# Side-chain changes in a minibinder against a DUF2849 domain-containing protein

A methionine on a strand of the target, a bacterial DUF2849 domain-containing protein, marks the binding site with its flexible, sulfur-bearing side chain. Nearby lie a helix carrying both polar and nonpolar residues, and several stretches of loop. The binder is a helical miniprotein of 77 residues.

Target sequence: MKKILTANNLLSGKVIYLTSEKKWVENLANAVVFDKQEDSDNALTFADTQINKLQSAYLIDVVLTLDGTPMPISNQELIRAAGPTNYFHGKQTEKN

Starting binder sequence: NPPGISEADIIEARIANFNYIKANYDRFEAVRSEEDLKRLAAETIESIKRENPGIPPKAIERVVNDFAADYYEYLFQ

Backbone model:
């Protein structure tokens, strides 16, 4: 299964994704896609060096659209990527 | 999957839903009630059907309604 690496920016709380240039971006379309477990494991190890910049790095499963954009296969990750940007904090969402 | 609907059809419907959400995230952020969400889901289904005549309507309905149920849980848990 193809994977990408996601986290939250430590200060802003924004959803971020790792690129092939080892930069963190908010645009899902620019996320580097890992085919091999060795590469995704190395990405997790890299994220462990970044604890002063981000929260809770983890891999998620994706499929590629025709233009090569990774699309998360779970609705929770779709909501996190395309919907409200503060889901990482869970119970801190606005109540009605 | 319903008869006549493949995994590829479901994947295409999921991609169309994803693209609609990205283009319309303000409307999803504006949901304040279950009624708002039902209206938004119906509008999402209609828009995707219109723009994607090659995707079986039932695949679109299943994908959008499944997403709406998960979004409801996110908003109102």
């Amino acid at each position: 299964m193809k994977k990408i690496l996601t986290a939250n920016n430590l200060l802003s709380g924004k959803v971020i994704y790792l690129t092939s240039e080892k930069k963190w971006v908010e645009n899902l379309a620019n996320a580097v896609v890992f085919d091999k477990q060795e590469d995704s494991d190395n990405a997790l190890t890299f994220a462990d060096t970044q604890i002063n910049k981000l929260q809770s790095a983890y891999l998620i499963d994706v499929v590629l659209t025709l233009d090569g954009t990774p699309m998360p296969i779970s609705n929770q990750e779709l909501i996190r990527a395309a919907g409200p940007t503060n889901y990482f904090h869970g119970k801190q969402t606005e109540k009605n | 999957n319903p008869p006549g609907i493949s995994e590829a059809d479901i994947i295409e419907a999921r991609i169309a839903n994803f693209n609609y959400i990205k283009a319309n995230y303000d409307r999803f952020e504006a949901v304040r009630s279950e009624e708002d969400l039902k209206r938004l889901a119906a509008e999402t289904i209609e828009s995707i059907k219109r723009e994607n005549p090659g995707i079986p309507p039932k695949a679109i309905e299943r994908v959008v309604n499944d997403f709406a149920a998960d979004y409801y849980e996110y908003l109102f848990q």

Initially, binder helix 1 lies against the target's Met71 region and reaches its Ala82, while helix 3 meets its Asn75 and Ile79. Each design changes the binder and is built on, and compared with, the best design so far. All structures and binding effects described here are computed predictions, not experimental measurements.

## 1. p.Asp70Arg

Asp70, on binder helix 3, rests against target Asn75 and hydrogen bonds to it. If p.Asp70Arg is made, the binder is predicted to bind far worse. No reliable binding arrangement emerges, probably because long, positive arginine cannot replace a short hydrogen-bond acceptor beside the target's amide. Asp70 stays.

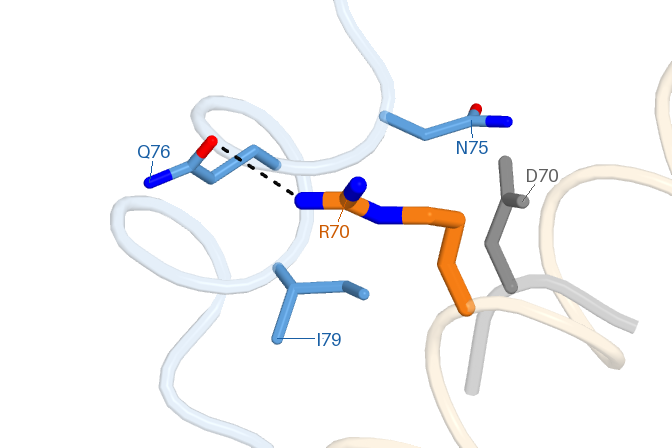
The p.Asp70Arg site with target Asn75, Gln76 and Ile79; close-ups show the old side chain in gray, the new one in orange and target residues in blue. Only one of the repeated predictions is pictured each time, with dashes for its possible hydrogen bonds; the text follows the consensus of the predictions, so the two can differ.

## 2. p.Tyr25Arg

Tyr25, on helix 1, only grazes target Ala82. In the model, p.Tyr25Arg leaves the binder about as sticky toward the target as before. Arginine donates a hydrogen bond to the backbone of target Gly83, but the cost of shedding water and ordering a flexible chain may cancel the gain. The change is not kept.

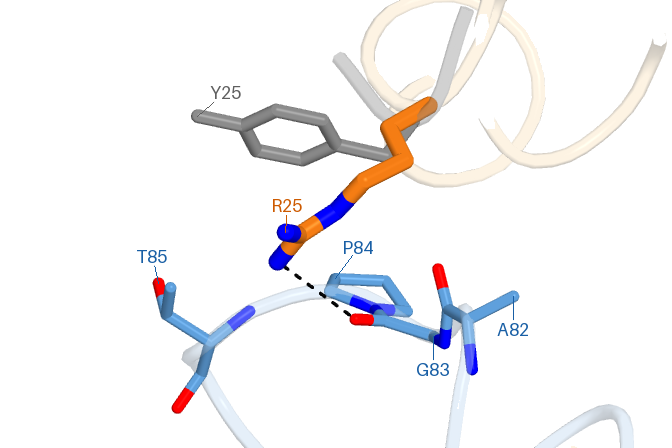
The p.Tyr25Arg site with target Ala82, Gly83, Pro84 and Thr85.

## 3. p.Tyr74Met

Tyr74, on helix 3, leans on target Ile79. The sequence containing p.Tyr74Met is predicted to bind with essentially unchanged tightness. Methionine touches target Gln76, Ile79 and Phe88, while binder Glu29 reaches target Tyr87 and binder Phe67 reaches target Leu78. The added contacts bring no evident advantage, and Tyr74 remains.

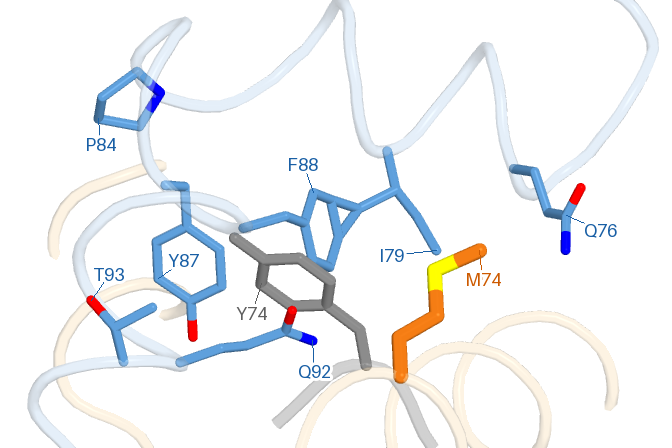
The p.Tyr74Met site with target residues including Gln76, Ile79 and Phe88.

## 4. p.Ile21Val

Ile21, on helix 1, sits against target Ala82. In silico, the p.Ile21Val variant's affinity is on par with that of the best design so far. The shorter valine has no stable target contact, suggesting that touching this alanine contributes little in this arrangement. Ile21 is retained.

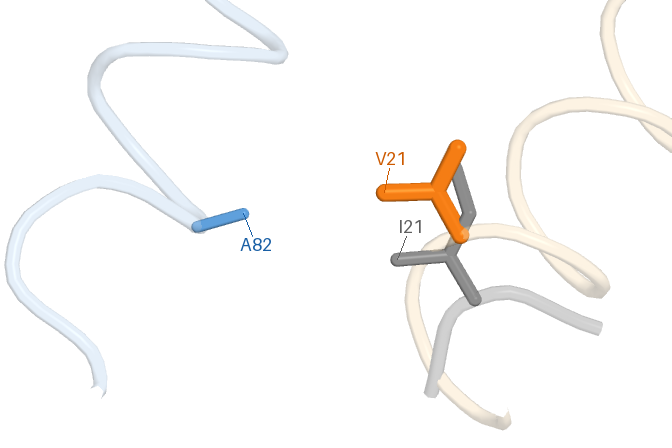
The p.Ile21Val site with target Ala82.

## 5. p.Ile21Asn

The same isoleucine, facing target Ala82, now becomes a polar amide. With p.Ile21Asn, the binder is expected to bind about equally well. Asparagine makes no lasting contact; binder Phe67 gains target Leu78, and binder Arg14 loses its packing against target Met71. Position 21 again seems peripheral at this stage, and the change is dropped.

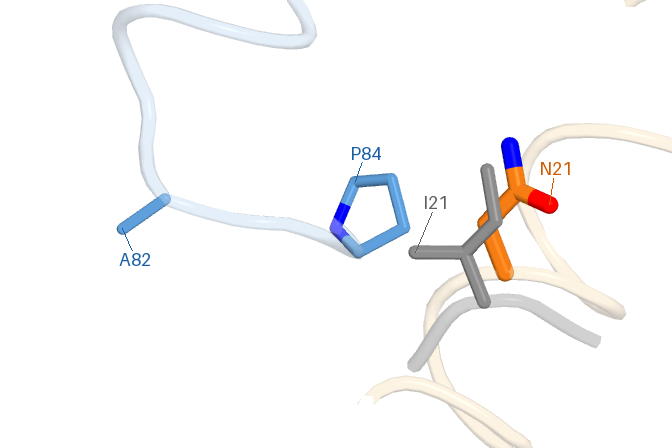
The p.Ile21Asn site with target Ala82 and Pro84.

## 6. p.Phe67Ser

The ring of Phe67, on helix 3, covers target Asn75 and Ile79. As modelled, p.Phe67Ser renders the binder much less sticky, and it can no longer be placed with confidence. Small, polar serine presumably cannot supply the nonpolar bulk that fits against the target helix. Phe67 stays.

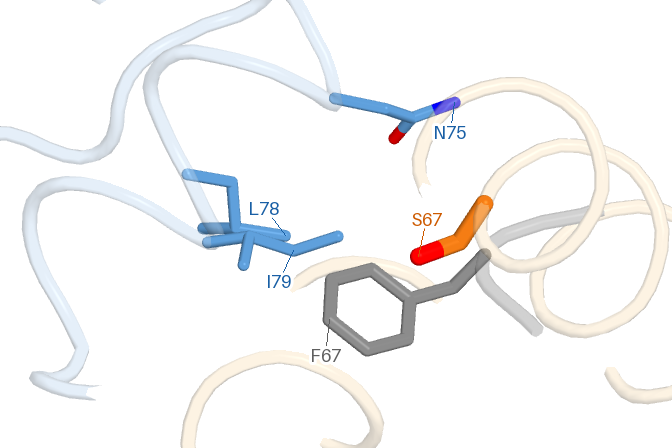
The p.Phe67Ser site with target Asn75, Leu78 and Ile79.

## 7. p.Tyr74Phe

This change removes the hydroxyl from binder Tyr74, which contacts target Ile79. The sequence containing p.Tyr74Phe binds with about the same computed tightness. Phenylalanine keeps that contact and adds target Thr85, so the hydroxyl appears dispensable here. The starting sequence remains the best design so far.

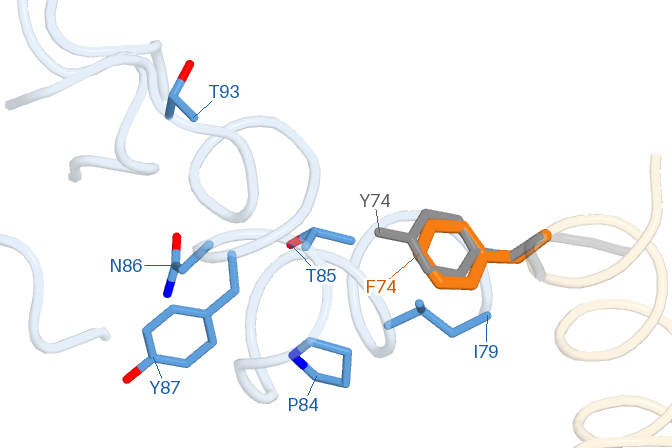
The p.Tyr74Phe site with target residues including Ile79, Pro84 and Thr85.

## 8. p.Arg14Asn and p.Ile21Val

On helix 1, Arg14 lies along target Met71 and hydrogen bonds to the backbone of target Ile73, while Ile21 touches target Ala82. With p.Arg14Asn and p.Ile21Val together, in silico affinity declines steeply, and no credible complex forms. Because valine alone is tolerated in design 4, asparagine is the likelier cause, perhaps being too short to span the gap. Neither change is kept.

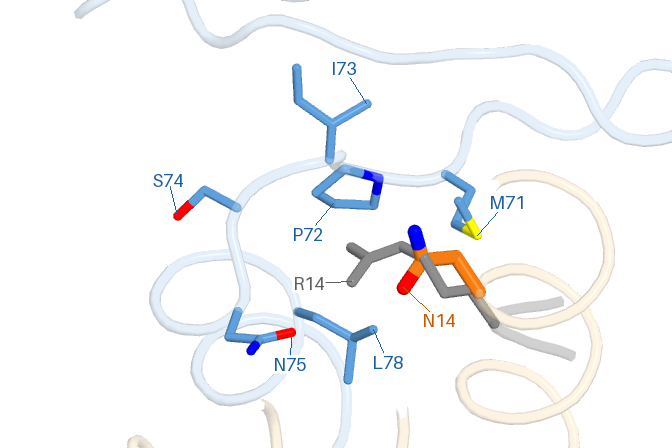
The p.Arg14Asn site with target residues including Met71, Ile73 and Leu78.

## 9. p.Arg14Met

Binder Arg14, in contact with target Met71 and the Ile73 backbone, is replaced by a long, uncharged residue. If p.Arg14Met is made, the binder is predicted to bind far better. Methionine gives up the hydrogen bond but nestles against both target residues, and the binder shifts, its Phe67 now reaching target Leu78. A slender chain may fit this largely nonpolar patch better than arginine's broad guanidinium group. This becomes the best design so far.

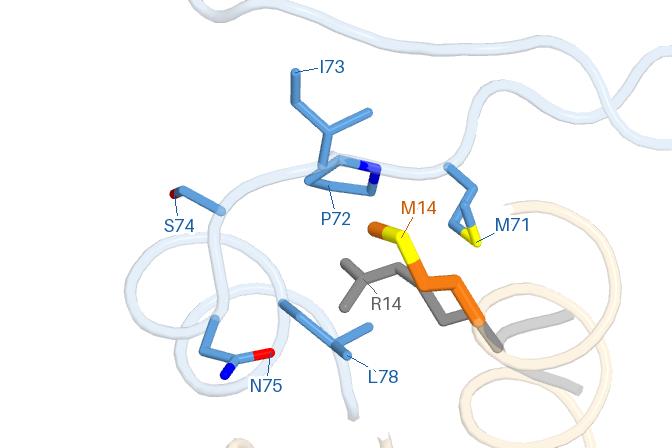
The p.Arg14Met site with target residues including Met71, Ile73 and Leu78.

## 10. p.Ile21Pro

In the shifted complex, binder Ile21 just brushes target Leu78. In the model, p.Ile21Pro makes the binder far less sticky and leaves its placement uncertain. So slight a contact hardly explains the loss; more likely proline, lacking a backbone amide hydrogen, disrupts helix 1. The change is discarded.

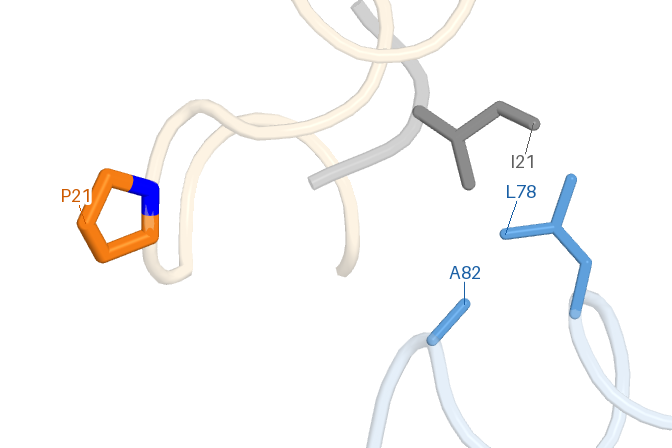
The p.Ile21Pro variant laid onto the earlier design's pose, with target Leu78 and Ala82.

## 11. p.Ile15Leu and p.Tyr71Glu

Ile15 on helix 1 contacts target Thr65 and Met71, and Tyr71 on helix 3 contacts target Ile79. The sequence containing p.Ile15Leu and p.Tyr71Glu is predicted to bind more tightly.

Leucine keeps both partners, whereas glutamate scarcely reaches target Ile79. The binder shifts so that its Ile11, Met14 and Phe18 gain target Thr65, Val63 and Ala81, respectively, while its Met14 leaves target Ile73 and its Tyr74 leaves target Ile79. Helix 1 may be better seated, though this comparison cannot credit either change alone. Both are carried forward.

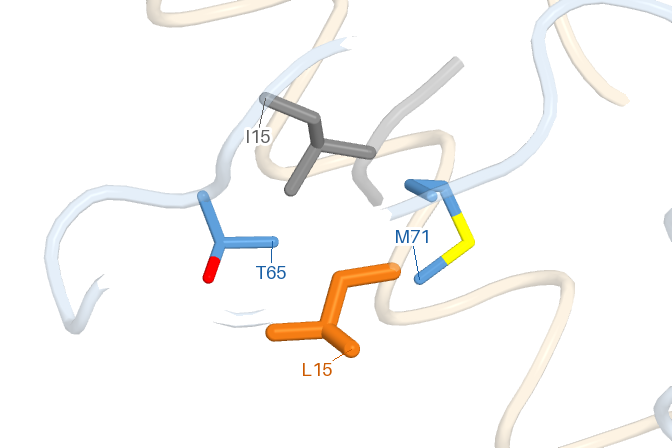
The p.Ile15Leu site with target Thr65 and Met71.

## 12. p.Ile21Met and p.Tyr25Arg

Binder Ile21 now meets target Ala82, and binder Tyr25 spreads over target Ile79, Ala82, Gly83 and Pro84. In silico, the affinity of the variant with p.Ile21Met and p.Tyr25Arg falls far below that of the best design so far.

Both positions lose those partners: methionine contacts target Phe88, which arginine only skims. The binder moves, forfeiting the contacts gained in design 11, and its Met14, Leu15 and Phe18 pick up target Ile73, Val63 and Thr65, respectively. Either change could be unseating helix 1, and neither is kept.

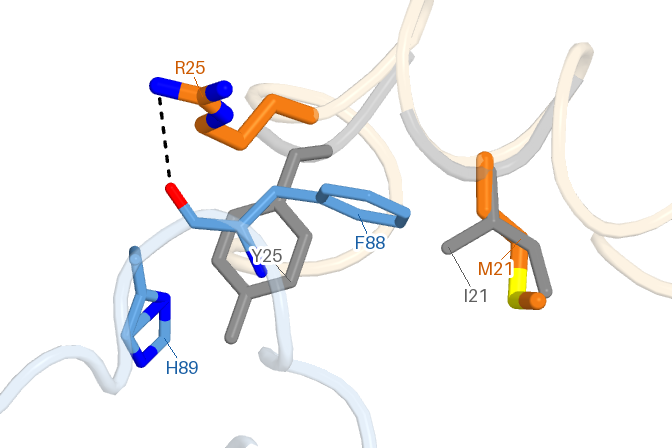
The p.Tyr25Arg and p.Ile21Met sites with target Phe88 and His89, the old binder laid onto the new pose.

## 13. p.Ile21Met

Here binder Ile21, against target Ala82, changes alone. With p.Ile21Met, the binder is expected to bind much worse. Methionine touches target Leu78, Ile79 and Ala82, and binder Glu12 and Tyr25 gain target Leu66 and Phe88, respectively, but binder Met14 loses target Met71. The longer chain may disturb packing further along the helix, and could by itself account for design 12. Ile21 stays.

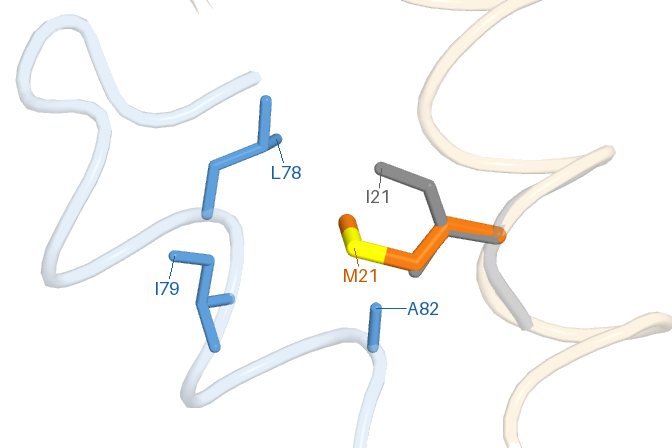
The p.Ile21Met site with target Leu78, Ile79 and Ala82, the old binder laid onto the new pose.

## 14. p.Arg62Tyr and p.Glu71Tyr

On helix 3, Arg62 has no persistent target contact and Glu71 lightly touches target Ile79. Together, p.Arg62Tyr and p.Glu71Tyr render the modelled binder less sticky. Its Tyr62 finds no partner, while its Tyr71 regains target Ile79. The binder shifts, its Asp66 hydrogen bonding to target Asn75 and its Met14 losing target Val63. That movement may be the cost, but the two changes cannot be separated. Both are dropped.

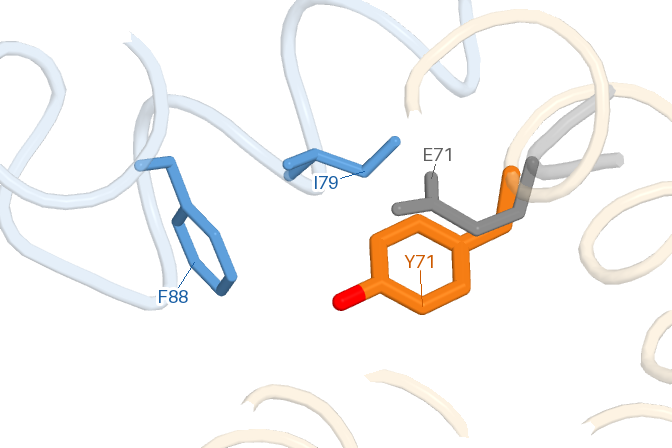
The p.Glu71Tyr site with target Ile79 and Phe88, the old binder laid onto the new pose.

## 15. p.Asn1Pro

Asn1, in the binder's N-terminal loop, makes no sustained contact with the target. The sequence containing p.Asn1Pro is predicted to bind more loosely. Proline makes none either, so the contacts do not explain the result. Asn1 is retained.

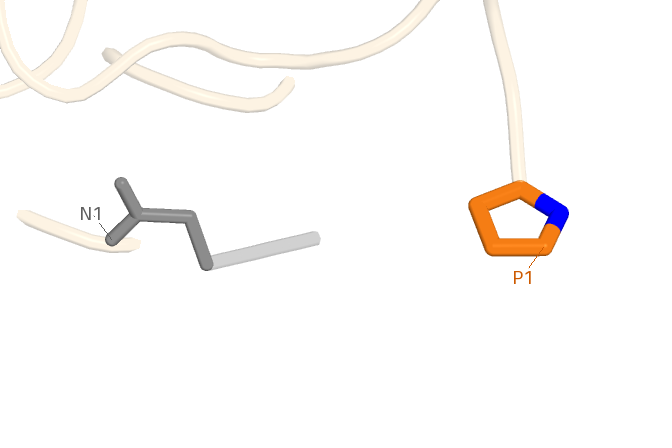
The p.Asn1Pro site, the old binder laid onto the new pose, with no target residue near enough to draw.

## 16. p.Leu15Ile

Binder Leu15, against target Thr65 and Met71, reverts to isoleucine while binder Glu71 remains. In silico, the p.Leu15Ile variant's affinity drops sharply, and no dependable arrangement is found. Leucine thus matters in this background, although the earlier sequences accommodate isoleucine. Branching next to the backbone may fit poorly once helix 1 has shifted. Leu15 stays.

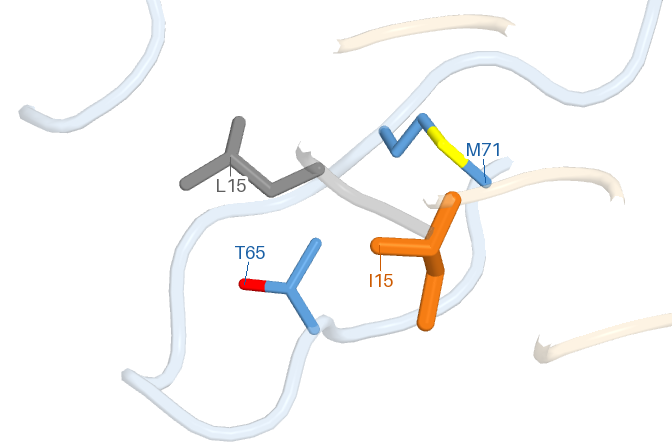
The p.Leu15Ile site with target Thr65 and Met71.

## 17. p.Met14Lys

Binder Met14 currently lies against target Val63 and Met71. If p.Met14Lys is made, the binder is predicted to bind better.

Lysine contacts target Met71, Ile73 and Leu78 and restores the hydrogen bond to the Ile73 backbone. It plausibly combines methionine's slender nonpolar stem with arginine's ability to donate to a carbonyl. Elsewhere, binder Tyr74 gains target His89, while binder Tyr25 and Phe67 lose target Ala82 and Leu78, respectively. The change is carried forward.

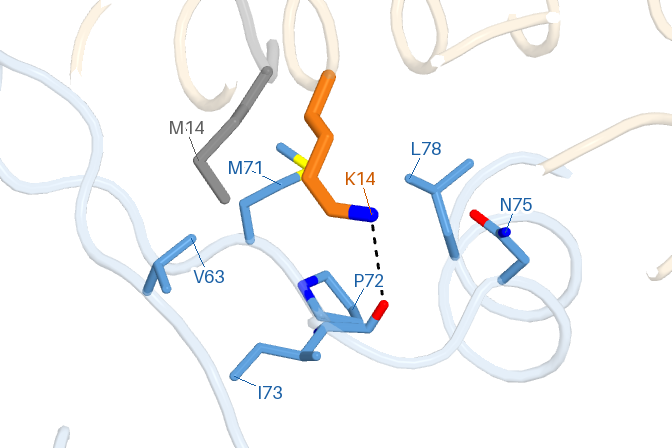
The p.Met14Lys site with target residues including Val63, Met71, Ile73 and Leu78.

## 18. p.Asp70Leu

Binder Asp70 still touches and hydrogen bonds to target Asn75. In the model, p.Asp70Leu renders the binder far less sticky, with no well-defined complex. Leucine resembles aspartate in shape but, like arginine, offers no side-chain acceptor, which points to the lost hydrogen bond as the cause. Asp70 is retained.

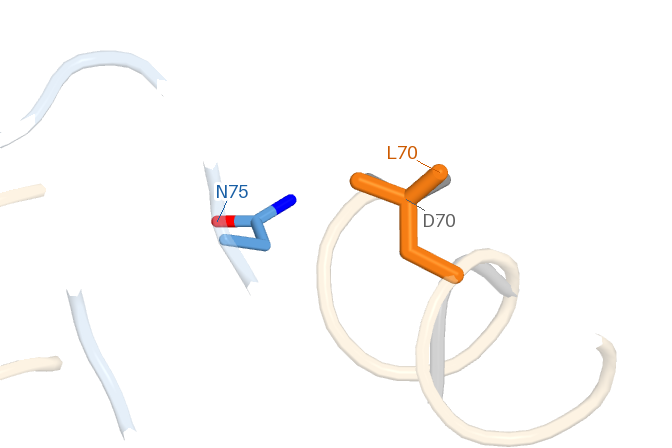
The p.Asp70Leu variant laid onto the earlier design's pose, with target Asn75.

## 19. p.Phe67Leu and p.Glu71Thr

On helix 3, Phe67 covers target Asn75 and Ile79, and Glu71 now hydrogen bonds to target His89. The sequence containing p.Phe67Leu and p.Glu71Thr is computed to bind more loosely. The binder sits differently: leucine keeps both partners, but threonine loses the hydrogen bond and only grazes target Ile79. Reduced nonpolar bulk, the missing bond or both may be responsible. Neither change is kept.

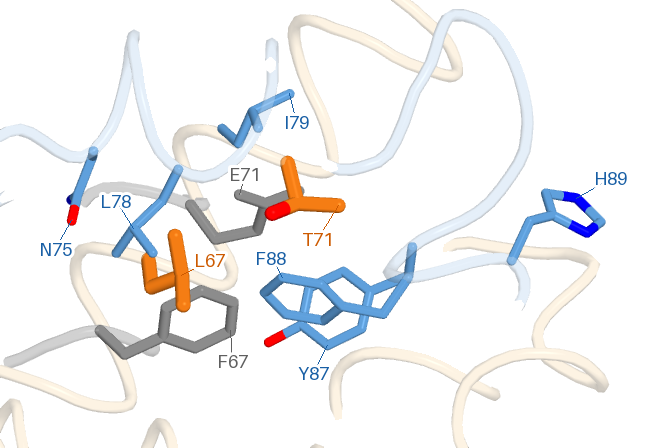
The p.Phe67Leu and p.Glu71Thr sites with target residues including Asn75, Ile79 and His89.

## The resulting binder

Design 17 is the best overall, differing from the start by p.Arg14Lys, p.Ile15Leu and p.Tyr71Glu. It is predicted to bind far better than the starting binder, and its interface is modelled with confidence.

Final binder sequence: NPPGISEADIIEAKLANFNYIKANYDRFEAVRSEEDLKRLAAETIESIKRENPGIPPKAIERVVNDFAADEYEYLFQ

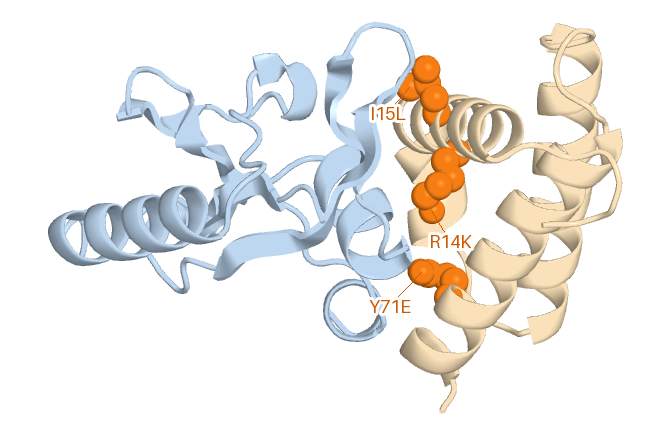
The whole final complex, with the target in pale blue, the binder in pale orange and side chains that differ from the start as orange spheres.

## What this target wants from a binder

On helix 1, the predictions favor a long, slender side chain at position 14, preferably lysine, which lies along target Met71 and bonds to the target's Ile73 backbone. They also favor leucine at 15, against target Thr65. Binder Ile21 and Tyr25 cover the target between Ile79 and Pro84. Binder Ile11 and Phe18 add nonpolar contacts, though neither is tested by substitution.

On helix 3, the predictions favor aspartate at 70, bonded to target Asn75, and a large nonpolar residue at 67, with phenylalanine covering target Asn75 and Ile79. Binder Glu71 bonds to target His89, but its benefit is never isolated. Position 74 accepts methionine or phenylalanine in the starting background.

The predictions argue against arginine or leucine at binder position 70, serine at 67, proline at 21 or 1, and probably a short polar residue at 14. Once helix 1 has shifted, they also disfavor isoleucine at 15 and methionine at 21, even though that methionine touches more of the target than the residue it replaces.